Fitting a minibinder to the polar surface of a cupin domain

A protein surface that mixes charged loops with exposed strands poses a chemical problem. Its polar groups are already well served by water, so a binder must replace the hydrogen bonds it displaces while also fitting the nonpolar side chains nearby. The target here, a bacterial (S)-ureidoglycine aminohydrolase cupin domain-containing protein, presented such a surface to a minibinder of 82 residues. All structures and binding effects described here were model predictions, and experiments might show otherwise.

Target sequence: MPSMYHQPPTAVTGPLEPRGQREGADSGDPQIAWTAFDSSDDVKVGVWEAAAGGWPIVNRENTETCYIISGRATITDDETGEKNEISAGHVVTFPKGWSGRWDVTETIRKVYCIAVPATDG

Starting binder sequence: NFNTPEARRRARLVLGRAKRLIEAVRKAGSDDQRQKRLEALARHLRENRPHALPEDFREAMRILKALAEEARRRRGPSNQPP

Predicted starting complex, target first:
């Protein structure tokens, strides 16, 4: 029988593990940091932060839903051409297969939940 | 809209470059080269979306997604940041 998972508020608001420049960055120098939380094997959960900068996403591997704790970014959707500004309080879902880009204008921090696809077998 | 000869010519140029970029992805000789070429194709489509005929754009995006999925399958699961 699985037990629930939880983290204290300080794990959400506190320091994160530095991870270097966001791979694929094409503007600014967006340094990222993130810490993964223990969770069930069908999701990845954690907190993530990026400094100002921009990068593309081509055909996202997994669906991500996230809650924006602080900061600001413009999200461009390559399929529709829409630009949406996201900031503190937003709940955002990037579906599997999504293409677009992030352009971070104020250091942005989010709680993320990423679906992990089941392997056939 | 595509009612002028200039707009139609521009749409043809956008499609032609998209086709060349698609072919470049297919001819990539390494995973790194293929990823760079996928990003170039995606950038071209994003930057020229208003100038592409809607059906051509949708088809190019479908092909981009298929090529990106094939590349992921070859490479395996990524350790992409969230």
């Amino acid at each position: 029988m699985p037990s629930m998972y939880h983290q204290p508020p300080t794990a959400v608001t506190g320091p994160l593990e530095p991870r270097g420049q966001r791979e694929g960055a094409d503007s600014g120098d967006p340094q990222i940091a993130w810490t993964a939380f223990d969770s069930s094997d069908d999701v990845k959960v954690g907190v993530w932060e990026a400094a100002a900068g921009g990068w593309p996403i081509v055909n996202r591997e997994n669906t991500e839903t996230c809650y924006i704790i602080s900061g600001r970014a413009t999200i461009t959707d390559d399929e529709t051409g829409e630009k949406n500004e996201i900031s503190a309080g937003h709940v955002v879902t990037f579906p599997k297969g999504w293409s677009g880009r992030w352009d971070v204008t104020e250091t942005i921090r989010k709680v993320y939940c990423i679906a992990v696809p089941a392997t056939d077998g | 809209n595509f009612n002028t000869p200039e707009a139609r010519r521009r749409a043809r140029l956008v499609l032609g470059r998209a086709k060349r970029l698609i072919e470049a992805v297919r001819k990539a000789g390494s995973d790194d080269q293929r990823q760079k070429r996928l990003e170039a194709l995606a950038r071209h489509l994003r930057e020229n979306r208003p100038h592409a005929l809607p059906e051509d754009f949708r088809e190019a995006m479908r092909i981009l997604k298929a090529l990106a999925e094939e590349a992921r399958r070859r490479r395996g699961p990524s350790n992409q940041p969230p």

The binder began with its second and third helices against the target loops bearing Asp78, Glu79, Asn59 and Glu61, while its terminal prolines rested on the target's Trp34, Trp48 and Tyr112. Each mutant was made from, and compared with, the best design so far, called the template.

The first mutation, F57I, replaced a phenylalanine in binder helix 3 that only grazed the target's Asp78 and Glu79. Predicted affinity fell sharply. The mutant could not be placed reliably on the target, and the slight original contacts did not explain so large a loss. Isoleucine, which branches close to the backbone, may have suited the helix less well.

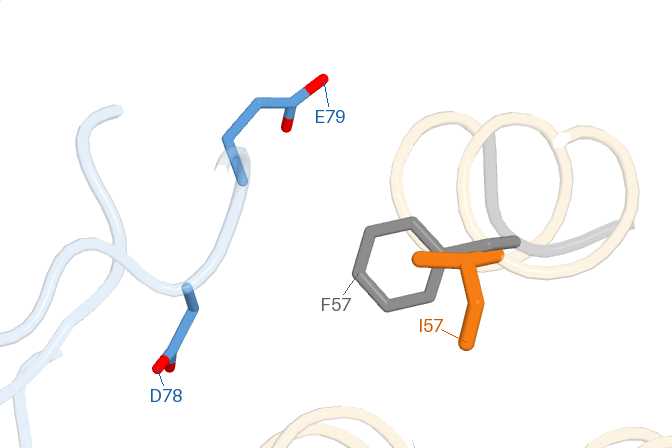
The F57I mutation, with the old side chain in gray, the new one in orange, and target residues Asp78 and Glu79 in blue. These views use one predicted model apiece and draw its polar contacts as dashes; only those that persist from model to model count as bonds in the text.

A68L and R72V were made together in helix 3. Ala68 had rested against the target's Asn59, while Arg72 had hydrogen-bonded to the Asn59 backbone and lain against Glu61. This mutant scored far below the template and had no dependable binding geometry. Leucine may have crowded the target loop, and valine's side chain could not donate a hydrogen bond, but the two effects were not separable.

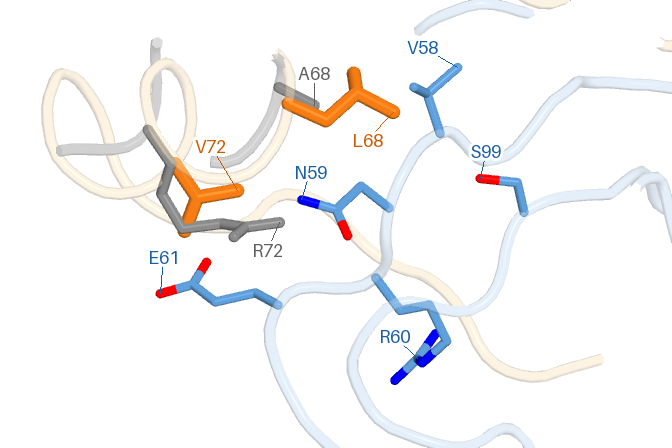
A68L and R72V laid onto the template's pose, near target residues Val58, Asn59 and Glu61.

Another mutant paired A68L with E69V, changing both the alanine against target Asn59 and a glutamate that only brushed that residue. Predicted affinity fell steeply, and the modelled complex was uncertain. The leucine shared with the previous mutant suggested a lack of room at position 68, although valine could also have weakened the helix.

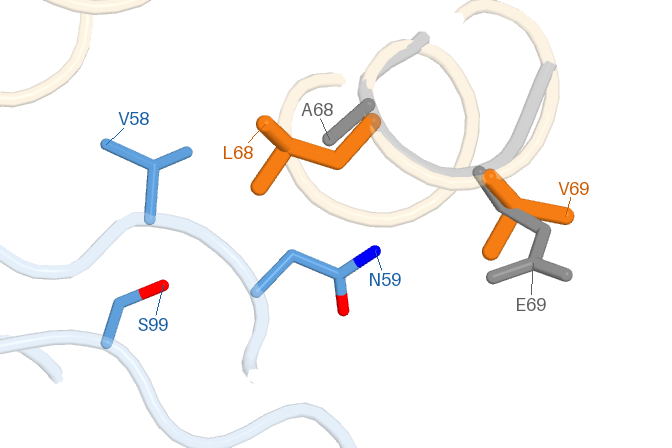
A68L and E69V laid onto the template's pose, with target residues Val58, Asn59 and Ser99.

F57Y and A68V added a hydroxyl to the ring skirting the target's Asp78 and Glu79, and enlarged the alanine beside Asn59. The pair scored below the template. No trustworthy contacts could be read from the model. Crowding at position 68 was again plausible, but the tyrosine's part remained unknown.

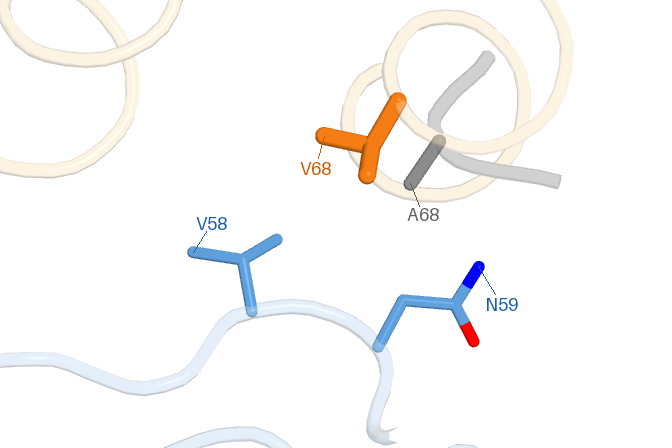
The A68V mutation beside target residues Val58 and Asn59.

In helix 2, A42V added two methyl groups to an alanine in light contact with the target's Val58 and Asp78. The result was a large fall in predicted affinity, with no well-defined complex. The alanine may have occupied a gap too narrow for valine, or its stronger preference for a helix may have mattered.

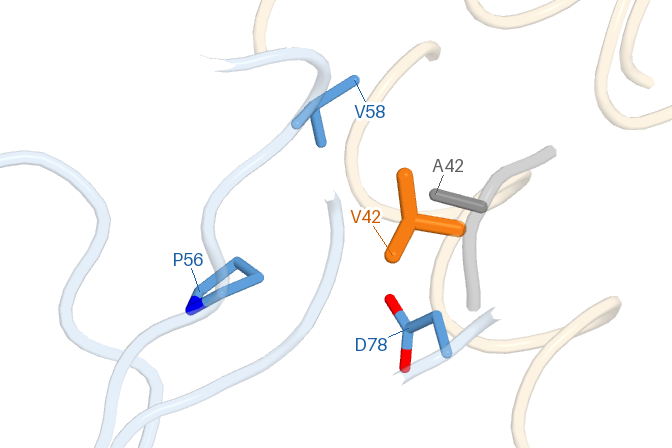
The A42V mutation near target residues Pro56, Val58 and Asp78.

R49N shortened a helix 2 arginine that had hydrogen-bonded to the target backbone at Glu79 and Thr80 and lain across Thr80 and Gly81. The mutant scored far below the template, and its position on the target was unresolved. Asparagine can also donate hydrogen bonds, but it probably lacked the reach to deliver them to this loop.

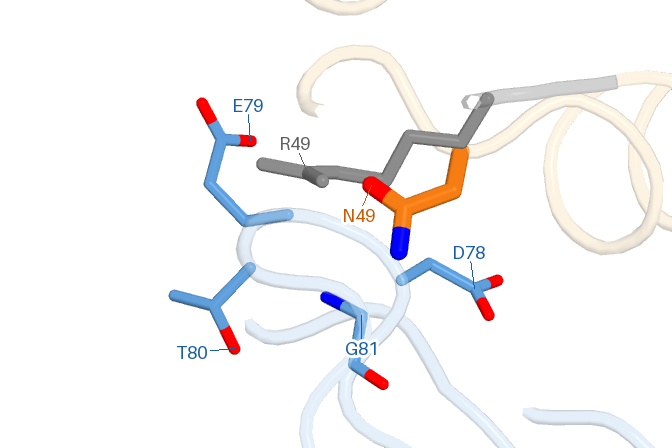
R49N laid onto the template's pose, alongside target residues Asp78 through Gly81.

One helical turn away, R46N altered an arginine that formed a salt bridge with the target's Asp78 and lay against Arg101, despite their like charges. Predicted affinity fell a long way, and no reliable arrangement emerged. Any relief from repulsion by Arg101 was apparently outweighed by losing the salt bridge and the packing of a long side chain.

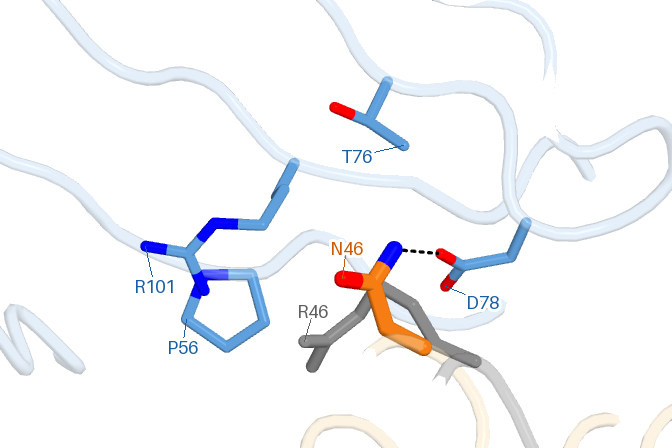
The R46N mutation among target residues Pro56, Thr76, Asp78 and Arg101.

F57H and K65R both faced the same acidic loop of the target, where Phe57 had grazed Asp78 and Glu79 and Lys65 had formed a salt bridge with Glu79. Predicted affinity rose, and the double mutant became the template. His57 made a hydrogen bond to the backbone of Asp78, while Arg65 kept the salt bridge. The added bond, which a phenyl ring cannot supply, was a plausible source of the gain, though this comparison alone could not assign the credit.

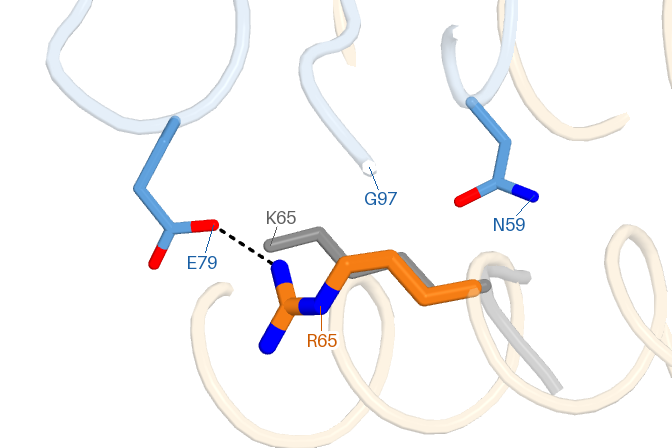
The K65R mutation with target residues Asn59, Glu79 and Gly97.

R65L then exchanged the arginine paired with target Glu79 for a nonpolar side chain. This mutant scored far below the new template and could not be positioned with confidence. Leucine offered the carboxylate neither a countercharge nor a hydrogen bond, which probably accounted for the loss.

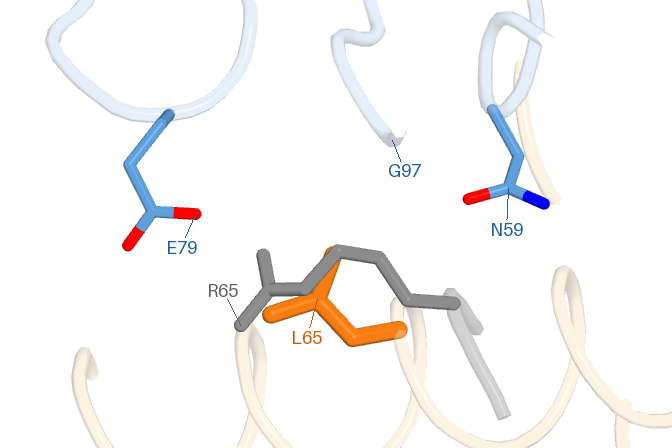
R65L laid onto the template's pose, near target residues Asn59, Glu79 and Gly97.

R65D reversed the charge on the binder's side of that same salt bridge. Predicted affinity fell heavily. Asp65 hydrogen-bonded to the target's Asn59, and the binder's Arg72 gained a hydrogen bond to Asn59 as well, but the bridge to Glu79 was gone. The new bonds seemed a poor exchange for turning an attraction to the acidic loop into a likely repulsion.

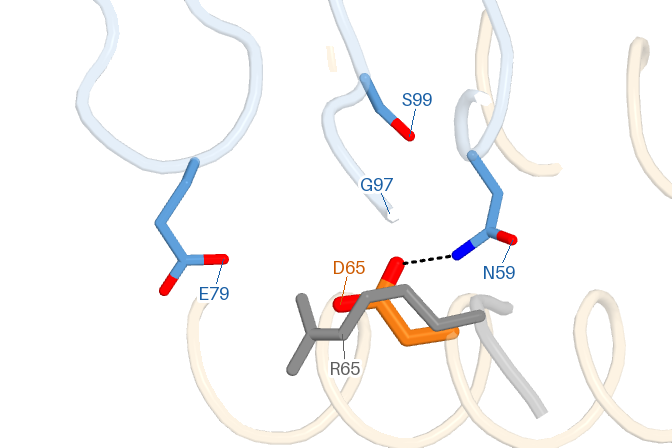
The R65D mutation with target residues Asn59, Glu79, Gly97 and Ser99.

R72Q put a neutral amide in place of the arginine that had bonded to the target's Asn59 backbone and rested on Glu61. The mutant scored above the template and was carried forward. Gln72 still lay against Glu61, although the backbone bond was absent from this model, and the binder's Arg75 now formed a salt bridge with Glu61. Removing one arginine may have allowed its neighbor a turn along the helix to pair with the acid more effectively.

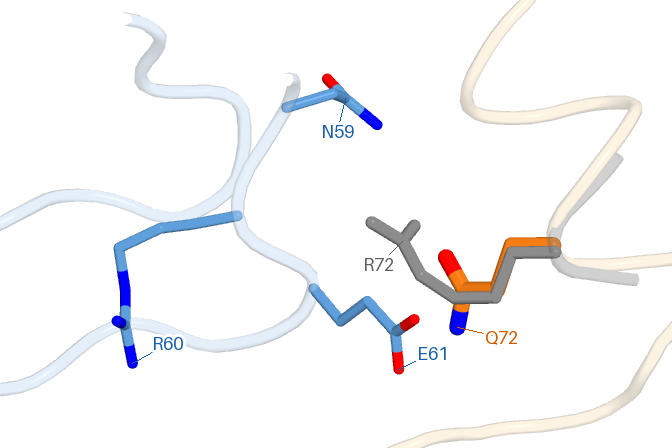
The R72Q mutation beside target residues Asn59, Arg60 and Glu61.

R46K and M61A changed both helices at once. Arg46 had paired with the target's Asp78 and touched Arg101, while Met61 had lain over Asp78 and Glu79. A steep fall in predicted affinity followed, leaving no credible binding geometry. Lysine kept the charge but lacked arginine's flat array of hydrogen-bond donors, and alanine removed most of methionine's packing surface. Either change could have been responsible.

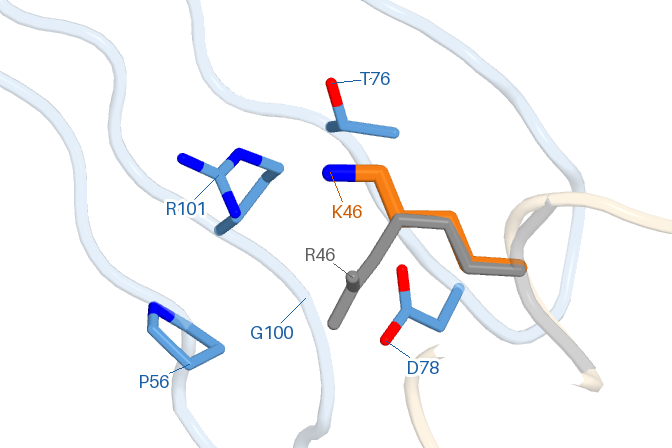
R46K laid onto the template's pose, near target residues Thr76, Asp78 and Arg101.

E39I replaced a helix 2 glutamate at the fringe of the interface, just touching the target's Val58. Predicted affinity rose, and Ile39 joined the template. The isoleucine made light contact with both Pro56 and Val58 on a target strand. A hydrocarbon side chain probably suited this nonpolar patch better than a carboxylate did, although such slight contacts gave only a partial explanation.

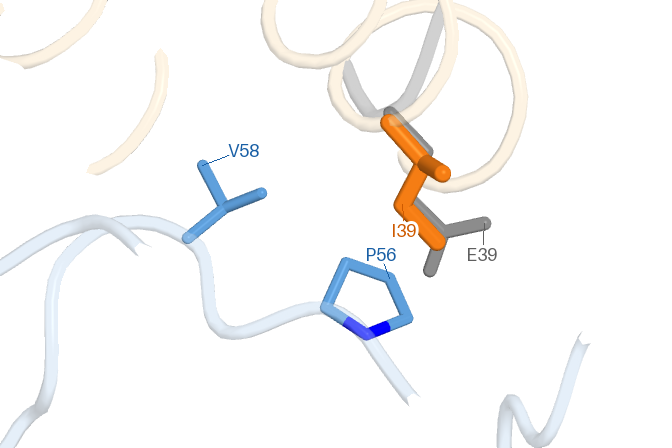
The E39I mutation next to target residues Pro56 and Val58.

M61L and R65K altered the methionine covering the target's Asp78 and Glu79 and the arginine paired with Glu79. Together they scored far below the template. Lys65 maintained the salt bridge, whereas Leu61 rested on Glu79 but no longer on Asp78. Branched leucine may have been unable to follow the loop as flexible methionine did, though the pair of mutations left that uncertain.

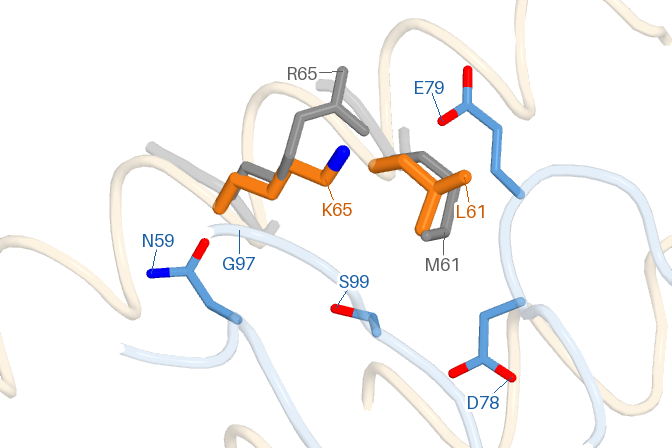
The M61L and R65K mutations with target residues Asn59, Asp78 and Glu79.

R58V removed the charge from a helix 3 arginine in glancing contact with the target's Glu79. Predicted affinity was essentially unchanged, and the template was kept. The binder's new valine brushed Glu79 just as lightly. A positive charge near the acidic loop apparently added little at this position, where it had formed no salt bridge.

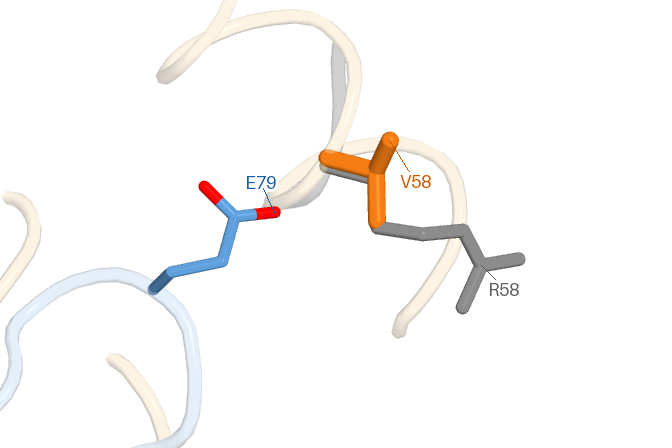
The binder's R58V mutation near target residue Glu79.

A68Q introduced a longer, polar side chain where alanine had sat against the target's Asn59. The mutant scored far below the template, with no reliable placement. As a single mutation, it supported the suspicion raised by the double mutants containing leucine or valine here. The helix probably approached the target too closely to admit a larger residue, even one capable of hydrogen bonding.

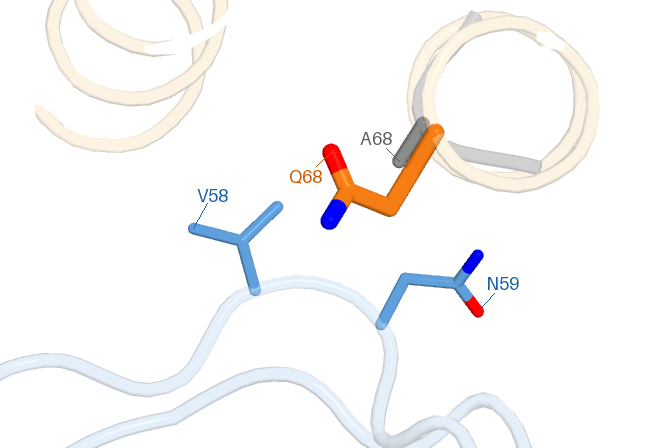
The A68Q mutation beside target residues Val58 and Asn59.

R65K, made alone, restored lysine in place of the arginine bridging to target Glu79. It scored about level with the template, which therefore kept Arg65. In this model Lys65 only skimmed the target's Asn59 and Gly97 and made no salt bridge. Since leucine and aspartate had both been costly, positive charge here may have mattered more than one exact pairing. The result also pointed to M61L as the main liability in the M61L and R65K mutant and, less directly, to F57H as the source of the earlier gain with K65R.

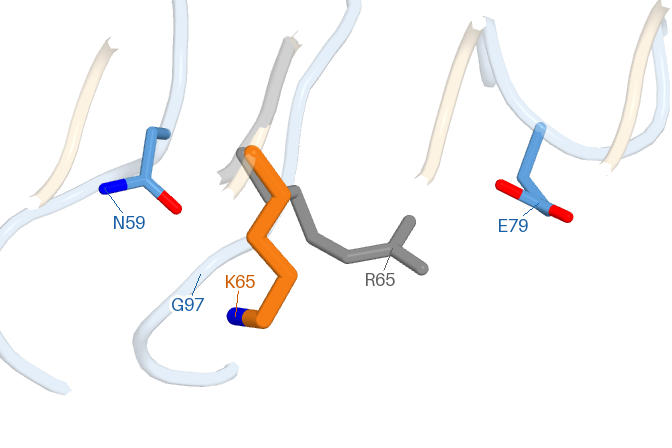
The R65K mutation with target residues Asn59, Glu79 and Gly97.

The best design overall carried E39I, F57H, K65R and R72Q. It scored far above the starting binder, and its interface was predicted with confidence. In that model, His57 hydrogen-bonded to the target backbone at both Asp78 and Glu79, and Gln72 bonded to the backbone and side chain of the target's Asn59.

Final binder sequence: NFNTPEARRRARLVLGRAKRLIEAVRKAGSDDQRQKRLIALARHLRENRPHALPEDHREAMRILRALAEEAQRRRGPSNQPP

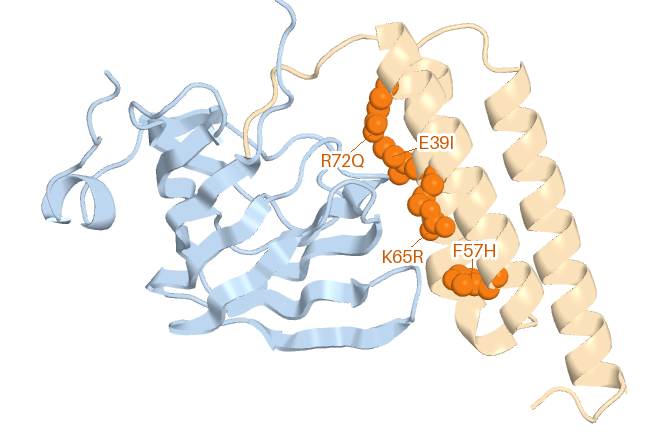
The whole final complex, with the target in pale blue, the binder in pale orange, and side chains that differ from the start as orange spheres.

Taken together, the predictions favored a binder that surrounded the target loop from Asp78 to Thr80 with positive charges and hydrogen-bond donors of sufficient reach. On the binder, this meant Arg46 to pair with Asp78, Arg49 and His57 to engage the loop backbone, and arginine or lysine at position 65, with flexible Met61 packed over the loop. Opposite the target's Asn59 and Glu61, they favored a small Ala68 and a neutral, polar Gln72, with Arg75 supplying the salt bridge. Nonpolar Ile39 suited the target's Pro56 and Val58. The binder's Leu64 on Val58, Ser78 at Glu61, and Pro81 and Pro82 on the aromatic residues completed the modelled interface, although none of these was varied.

The predictions argued against enlarging the binder's Ala42 or Ala68, shortening Arg46 or Arg49, putting isoleucine at position 57, making position 65 nonpolar or acidic, and probably replacing Met61, even with leucine. They favored positive charge only at particular sites, since it could be given up at binder positions 58 and 72 without a fall in predicted affinity.